# Side-chain swaps in a minibinder against a DUF4625 domain-containing protein

The starting design is a 93-residue minibinder that lays its strands and loops against a DUF4625 domain-containing protein. All structures and outcomes here are computed, not measured.

Target sequence: MRKILLTLTSLFLLFFISCSDDPVTPQEDHFEAEGMVFYQSGIKIAEIFRGVTQDTLSIGAGVEGPHTDIKFYNSNKVEIDPPDYTKQPLAWEFADTTFAEIEQHAGEEGSYEFHLVGKVAGITTVEFFIMHEGHADFRSGKIPLKVQ

Starting design: SKNRKKYLAEAEWKSEEDKKKFEEMVEKLKEALGLEPQVIDEGEIILFFDDEGDMIAALLFDEDGMLANASGFDKVEEFKEVLKEFGVELEEV

Here is the predicted structure of the unmutated complex.
């Protein structure tokens, strides 16, 4: 029992030293993004910046859509690469899941690539998030989605 | 929400007269619901949100026709009545 206590104390000191030695990096708890850009086959299909868009995502009812890649905009509306999804995964929220869903390949859940899947004809919105430790570092704003 | 009913409608609206009808219908919906919608794609997409920011109804008019959908929100009957005035019948899904 006393040897276990000393081991736990040493482990606690290692955690403290590790926290103290972590560099103060420009990688704060937040990914620095103010917008999103969507690409299919290298073609921009939609964008949203500071929660404002003039674009609509589109998919057919009962159709699995093409591969869609995500980039982000910084504060100057310059495209930047997404973060490491194993630490800051993508999440999304539909206003109504009746109309559509998102699929990602097995083993790539939370990555910055996806397929829209149309379910029932109608209109909804989708909002995207960059998650970090259960907390959203970024939210895109609501993007209209039509399913026809 | 998963506990709310869903309503859908389609119409074969395409003409310039149909576009005027769509615009008039949207204006009546604003009055009936007491809400200002979000307008996207130069008026082709109309989104209504409640006070909590949840989408409660939406309308689309483009080259493929007219679509409308609504949740079972508290003024859904007023929404249905306006659409019916313009010959659009919502169906529960």
């Amino acid at each position: 029992m006393r040897k276990i206590l000393l081991t736990l104390t040493s482990l606690f000191l290692l955690f403290f030293i590790s926290c103290s030695d972590d560099p103060v990096t420009p990688q704060e708890d937040h990914f620095e993004a103010e917008g999103m850009v969507f690409y299919q086959s290298g073609i921009k299909i939609a964008e949203i910046f500071r929660g404002v868009t003039q674009d609509t995502l589109s998919i057919g009812a009962g159709v699995e859509g093409p591969h869609t890649d995500i980039k982000f905009y910084n504060s100057n509306k310059v495209e930047i690469d997404p973060p490491d999804y194993t630490k800051q995964p993508l999440a999304w929220e539909f206003a109504d899941t009746t109309f559509a869903e998102i699929e990602q390949h097995a083993g790539e859940e939370g990555s910055y690539e996806f397929h829209l899947v149309g379910k029932v004809a109608g209109i909804t919105t989708v909002e995207f998030f960059i998650m970090h430790e259960g907390h959203a570092d970024f939210r895109s704003g609501k993007i209209p989605l039509k399913v026809q | 929400s998963k506990n709310r009913k869903k309503y859908l409608a389609e119409a074969e609206w395409k003409s310039e007269e149909d576009k005027k009808k769509f615009e008039e219908m949207v204006e009546k919906l604003k009055e009936a619901l007491g809400l200002e919608p979000q307008v996207i794609d130069e008026g082709e997409i109309i989104l209504f949100f409640d006070d909590e920011g949840d989408m409660i109804a939406a309308l689309l008019f483009d080259e493929d026709g007219m679509l409308a959908n609504a949740s079972g929100f508290d003024k859904v009957e007023e929404f249905k009545e306006v659409l019916k005035e313009f010959g659009v019948e919502l169906e529960e899904v």

The binder's A58, L60 and N69 gather around target I123, and N69 hydrogen-bonds to that residue's backbone. Binder I40 rests on target P144, while K6 and D62 form salt bridges with target D96 and K146, respectively.

Each design is built from, and compared with, the best so far: the incumbent. Residues belong to the binder unless marked as the target's.

## L67→I and V93→L

L67 rests on target Q148, and V93 has no lasting contact. What do isoleucine and leucine do in their places?

Computed binding goes up, and both swaps are kept. I67 lies against target I123, and L93 grazes target T98. A more hydrophobic partner for position 67 may help, though neither swap is tested alone.

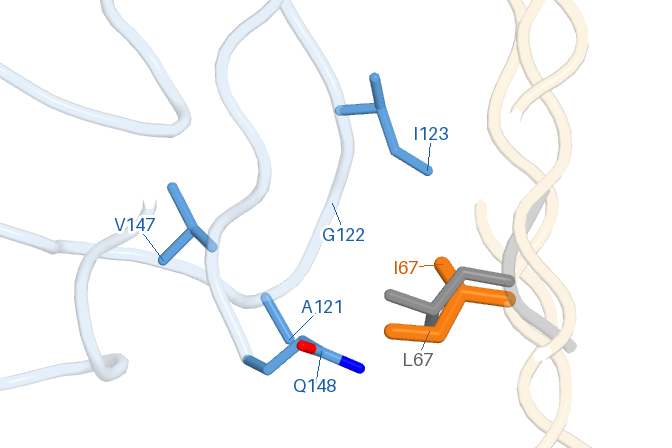
L67→I, with the old side chain gray, the new one orange, and target residues including I123 and Q148 blue. Only one of the repeated predictions is pictured each time, with dashes for its possible hydrogen bonds; the text follows the consensus of the predictions, so the two can differ.

## E10→K

E10, on the first strand, only brushes target A121. Does reversing its charge matter?

The prediction is about level, and the incumbent stays. K10 makes the same glancing contact, so the position is probably too peripheral for its charge to count.

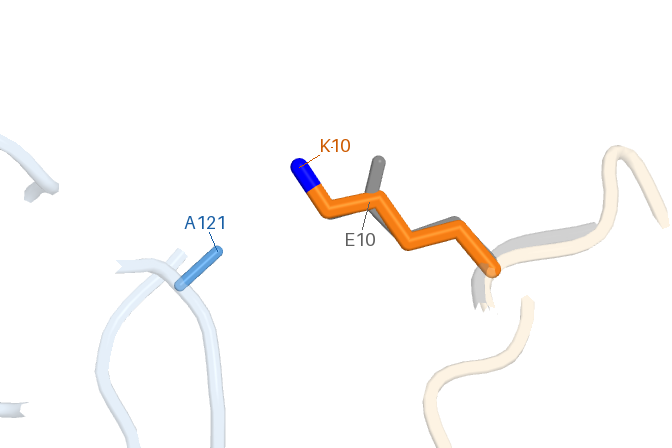
E10→K beside target A121.

## G53→S

Loop residue G53 makes a backbone hydrogen bond to target K142. What happens when it gains a small side chain?

Computed binding holds steady, and the swap is not kept. S53 retains the bond, which apparently does not require glycine, while F49 loses its contact with target T125.

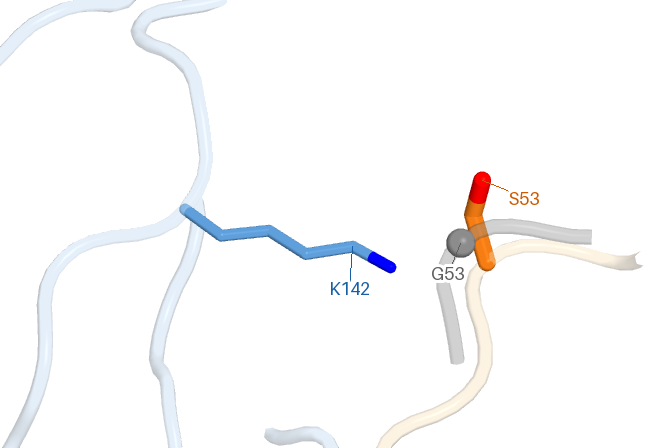
G53→S beside target K142.

## I40→Q and D64→N

I40, on the second strand, sits against target P144, and loop residue D64 skims target Q148. How do two amides fare?

This design comes out ahead in the prediction and becomes the incumbent. Q40 and N64 touch the same partners as before, so the contacts neither explain the gain nor assign it to one swap.

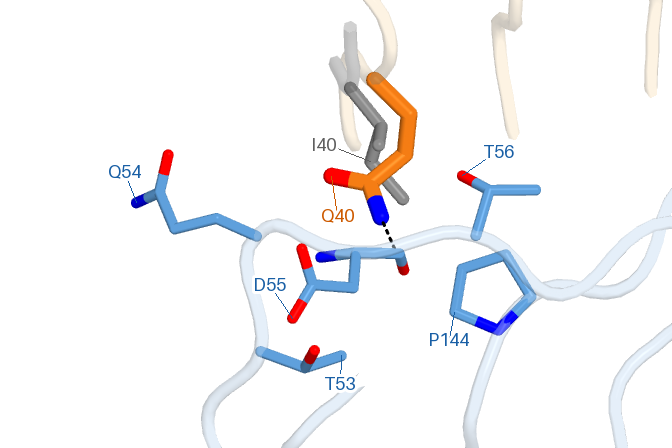
I40→Q near target T53, Q54, T56 and P144.

## F49→L

F49, on the third strand, leans on target T125. Can leucine stand in for the ring?

The design underperforms in silico, so F49 stays. L49 finds no stable partner, probably because it has less reach, and a new contact between M55 and target I123 does not compensate.

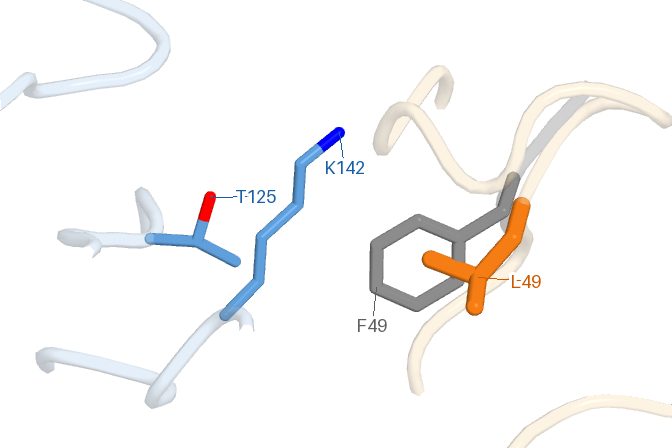
F49→L with target T125 and K142.

## D54→S and D62→Q

D54 lightly touches target K142, and in the incumbent D62 hydrogen-bonds to target Q148. What if both loop acids become neutral?

Computed binding goes down sharply, and neither swap is kept. S54 still grazes target K142, while Q62 bonds to target K146 instead. Removing negative charge beside two target lysines is a plausible cost, though the swaps cannot be separated.

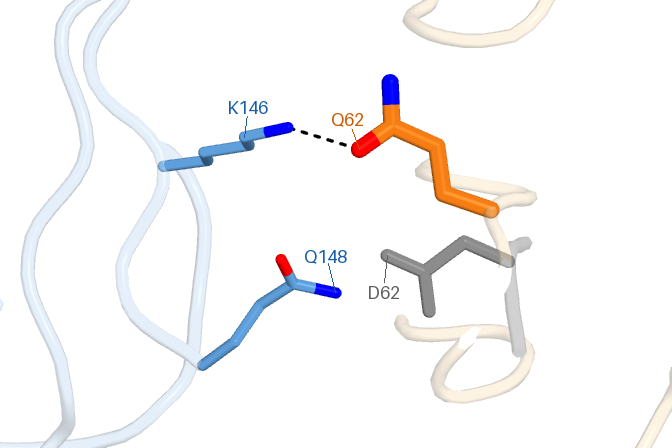
D62→Q with target K146 and Q148.

## D41→Q, G53→W and N69→Y

D41 hydrogen-bonds to target T56, G53 to target K142, and N69 to the backbone of target I123 while touching target F99. How do larger residues do at all three?

The design scores below the incumbent and is set aside. Q41 touches target T56 without bonding, W53 keeps its backbone bond, and Y69 bonds to target D96 instead. Despite new contacts elsewhere, L60 and I67 both leave target I123, which may account for the decline.

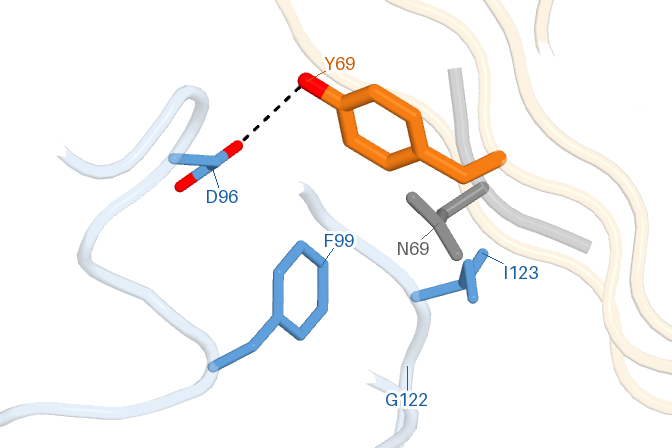
N69→Y among target D96, F99, G122 and I123.

## Q40→F

Q40 lies against target P144. What does an aromatic ring do here?

It outperforms glutamine in silico, and F40 is carried forward. The ring keeps that contact, I45 now also reaches target P144, and N69 adds target G122. Aromatic faces often fit well against proline, a likely reason for this gain from a single swap.

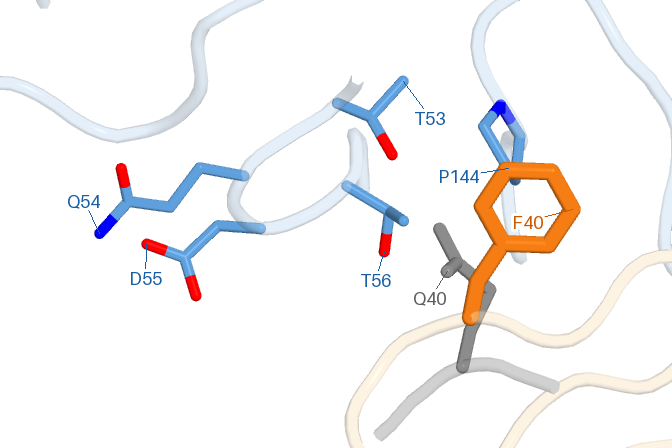
Q40→F near target T53, Q54, T56 and P144.

## N69→D

N69, on the fifth strand, touches target F99, G122 and I123 and bonds to the backbone of the last. Is an acid of similar shape equivalent?

The design falls far behind in the prediction, so N69 stays. D69 keeps a backbone bond and the contact with target F99 but loses its other packing, and I45 and L93 slip off target P144 and V120. Placing a charge against this largely nonpolar patch is probably costly.

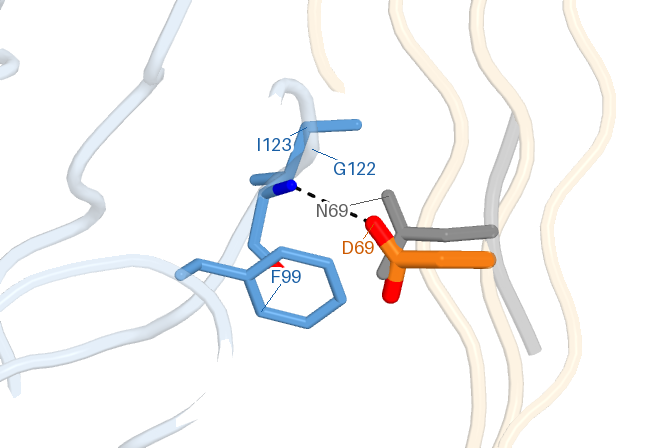
N69→D with target F99, G122 and I123.

## L8→P and L47→P

L8 skims target A121 and G122, and L47 rests on target P144. What follows from proline at these two strand positions?

Computed binding goes down steeply, and the incumbent stands. No reliable bound arrangement emerges, leaving no contacts to read. Proline lacks the backbone NH that strands use for pairing, so the sheet itself may be disrupted.

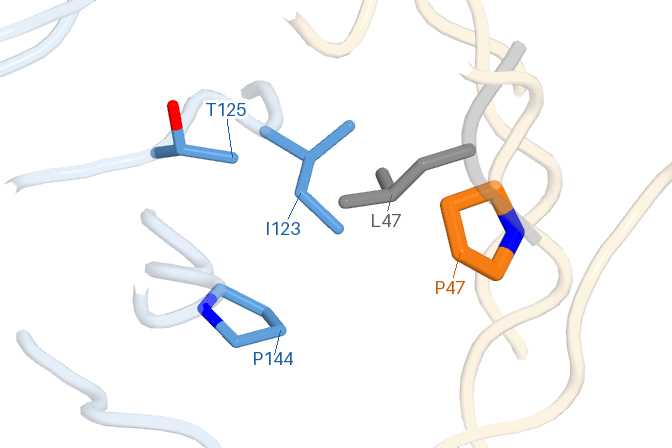
L47→P near target I123, T125 and P144.

## L8→M, I45→N and N69→G

L8 brushes target A121 and G122, I45 spans target T56 and P144, and N69 meets target F99, G122 and I123. How does swapping all three turn out?

The design scores far below the incumbent and is dropped. Its placement on the target is uncertain. N45 offers less hydrophobic surface and G69 has no side chain, so lost packing is plausible, but no single swap can be blamed.

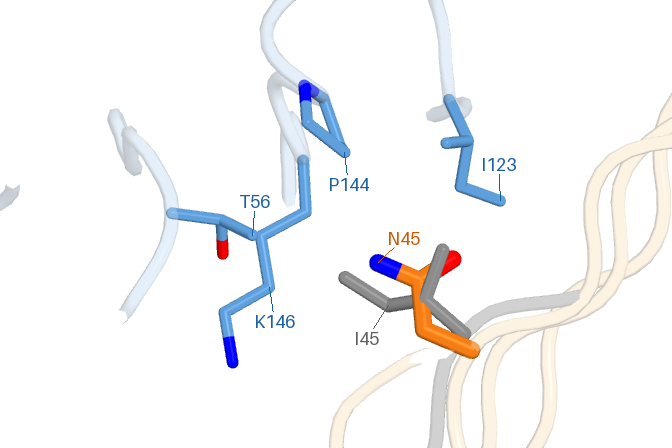
I45→N, laid onto the earlier design's pose, with target T56, I123, P144 and K146.

## F40→T and D62→L

F40 covers target P144, while D62 pairs with target K146 and hydrogen-bonds to target Q148. What do threonine and leucine make of these sites?

The design underperforms by a wide margin in silico and is not kept. T40 only grazes target T56 and P144, L62 makes neither polar interaction, and I45, L60 and I67 each shed packing. Losing the ring and losing the acid could both contribute.

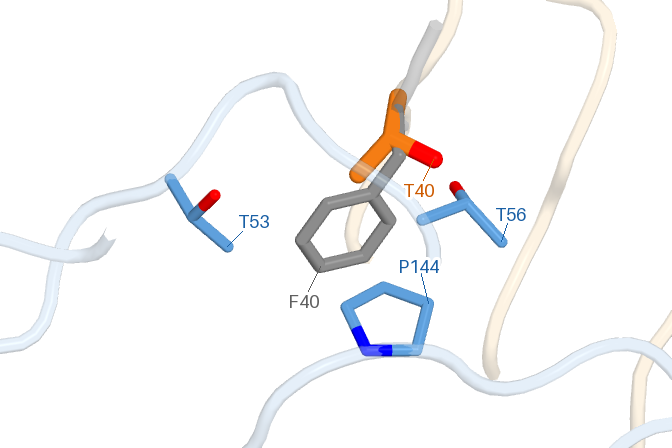
F40→T near target T53, T56 and P144.

## F49→D and N69→V

In the incumbent, F49 lies against target K142, and N69 bonds to the backbone of target I123. What happens with an acid at 49 and a nonpolar residue at 69?

Computed binding goes down, and the incumbent remains. D49 has no lasting contact, and V69 touches target F99 and G122 without the bond. The decline is smaller than with N69→D alone, suggesting that a negative charge there costs more than losing the bond.

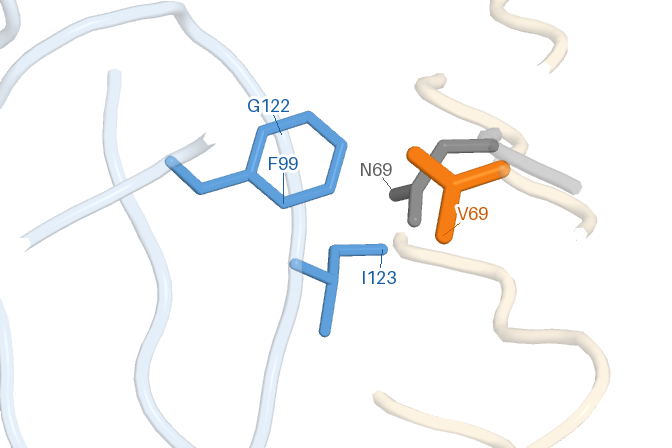
N69→V with target F99, G122 and I123.

## L60→I, N64→I and L93→V

L60, on the fourth strand, contacts target I123, K146 and Q148; N64 skims target Q148; and L93 rests on target V120. How do three β-branched residues compare?

They come out far behind in the prediction, and none is kept. I60 loses target Q148, which I64 picks up, while V93 loses steady contact and D41 no longer bonds to target T56. Altered shape at 60 or shorter reach at 93 may loosen the fit.

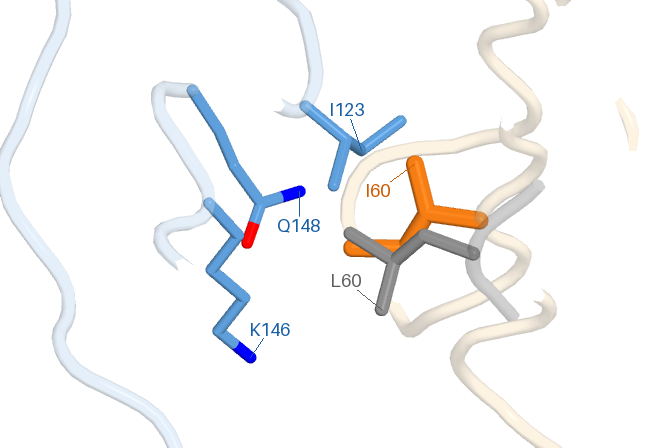
L60→I with target I123, K146 and Q148.

## D41→T and I67→V

D41 hydrogen-bonds to target T56 but sits near the like charge of target D55, and I67 presses on target I123. What comes of removing the charge and trimming the isoleucine?

The design scores far below the incumbent, which stays. T41 merely brushes target Q54, V67 still meets target I123, and G53 loses its bond to target K142. Any relief from repulsion seems outweighed by lost hydrogen bonds or reduced bulk at 67.

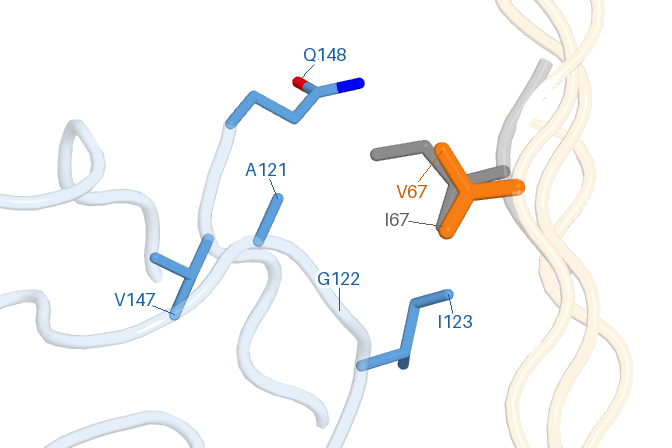
I67→V among target A121, G122, I123, V147 and Q148.

## K6→M, M55→L and M66→L

K6 forms a salt bridge with target D96, M55 rests on target T124, and M66 has no regular partner on the target. How does an entirely nonpolar trio fare?

Computed binding goes up, and all three swaps are kept. M6 lies against target D96 and F99, L55 adds target A95, and L66 stays out of contact. D41 gains a salt bridge with target K146, though I45 and N69 lose some packing. Broader nonpolar contact may repay the lost K6 bridge, but no swap is isolated.

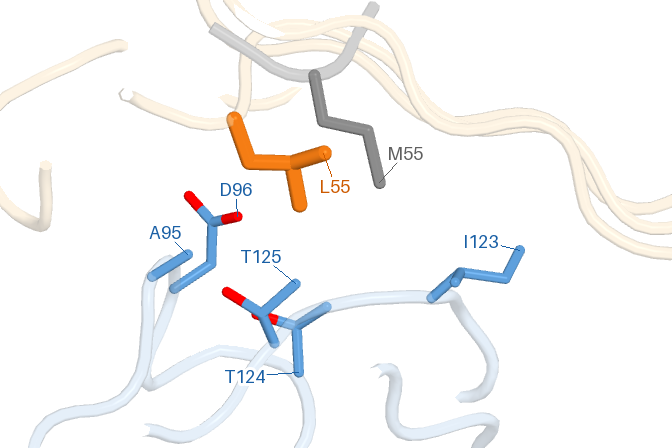
M55→L near target A95, D96 and T124.

## K2→H

K2, in the N-terminal loop, has only fleeting contact with target A95 and T97. Does histidine make a difference?

The design scores about level with the incumbent, so K2 stays. H2 just grazes target T97, consistent with a position at the margin of the interface.

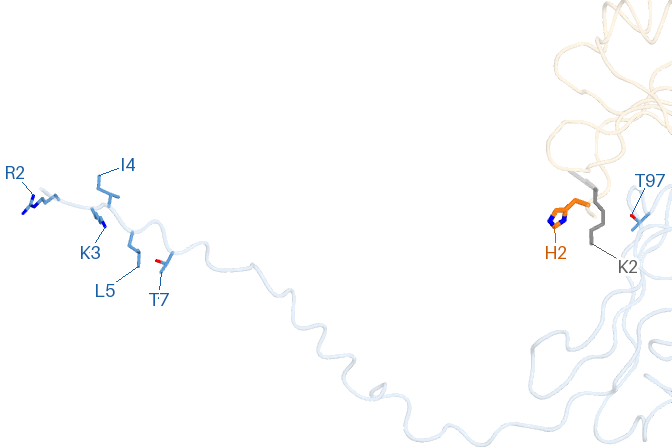
K2→H with target R2, K3, I4, L5, T7 and T97.

## The final design and what the target favors

The best design carries K6→M, I40→F, M55→L, D64→N, M66→L, L67→I and V93→L. It comes out far ahead of the start in the prediction, and its interface is modelled with confidence.

Final sequence: SKNRKMYLAEAEWKSEEDKKKFEEMVEKLKEALGLEPQVFDEGEIILFFDDEGDLIAALLFDENGLIANASGFDKVEEFKEVLKEFGVELEEL

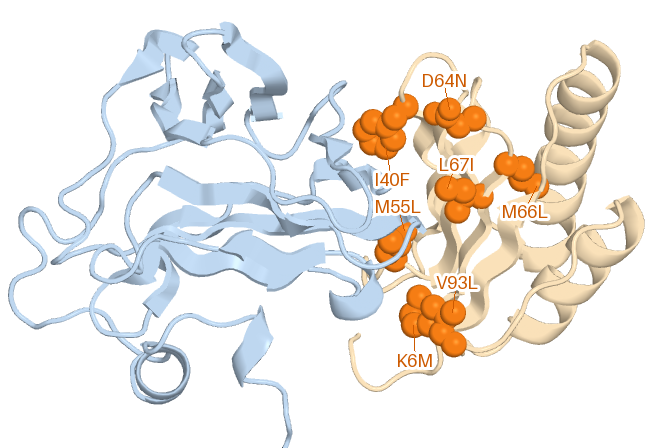
The final complex, with the target pale blue, the binder pale orange, and side chains that differ from the start as orange spheres.

The predictions favor a hydrophobic sheet face covering two target patches: A58, L60 and I67 around target I123, and F40 and L47 on target P144, with I45 alongside. Single swaps give the firmest evidence, favoring phenylalanine over glutamine at 40, phenylalanine over leucine at 49, and neutral asparagine over aspartate at 69.

Combined swaps suggest, less firmly, acids at 41 and 62 near target T56, K146 and Q148, and nonpolar residues at 6 and 55. Positions 2, 10 and 53 tolerate the single swaps tried. The predictions argue against proline in the strands, negative charge at 69, neutralizing the loop acids beside the target's lysines, and shrinking the hydrophobic side chains that carry the interface.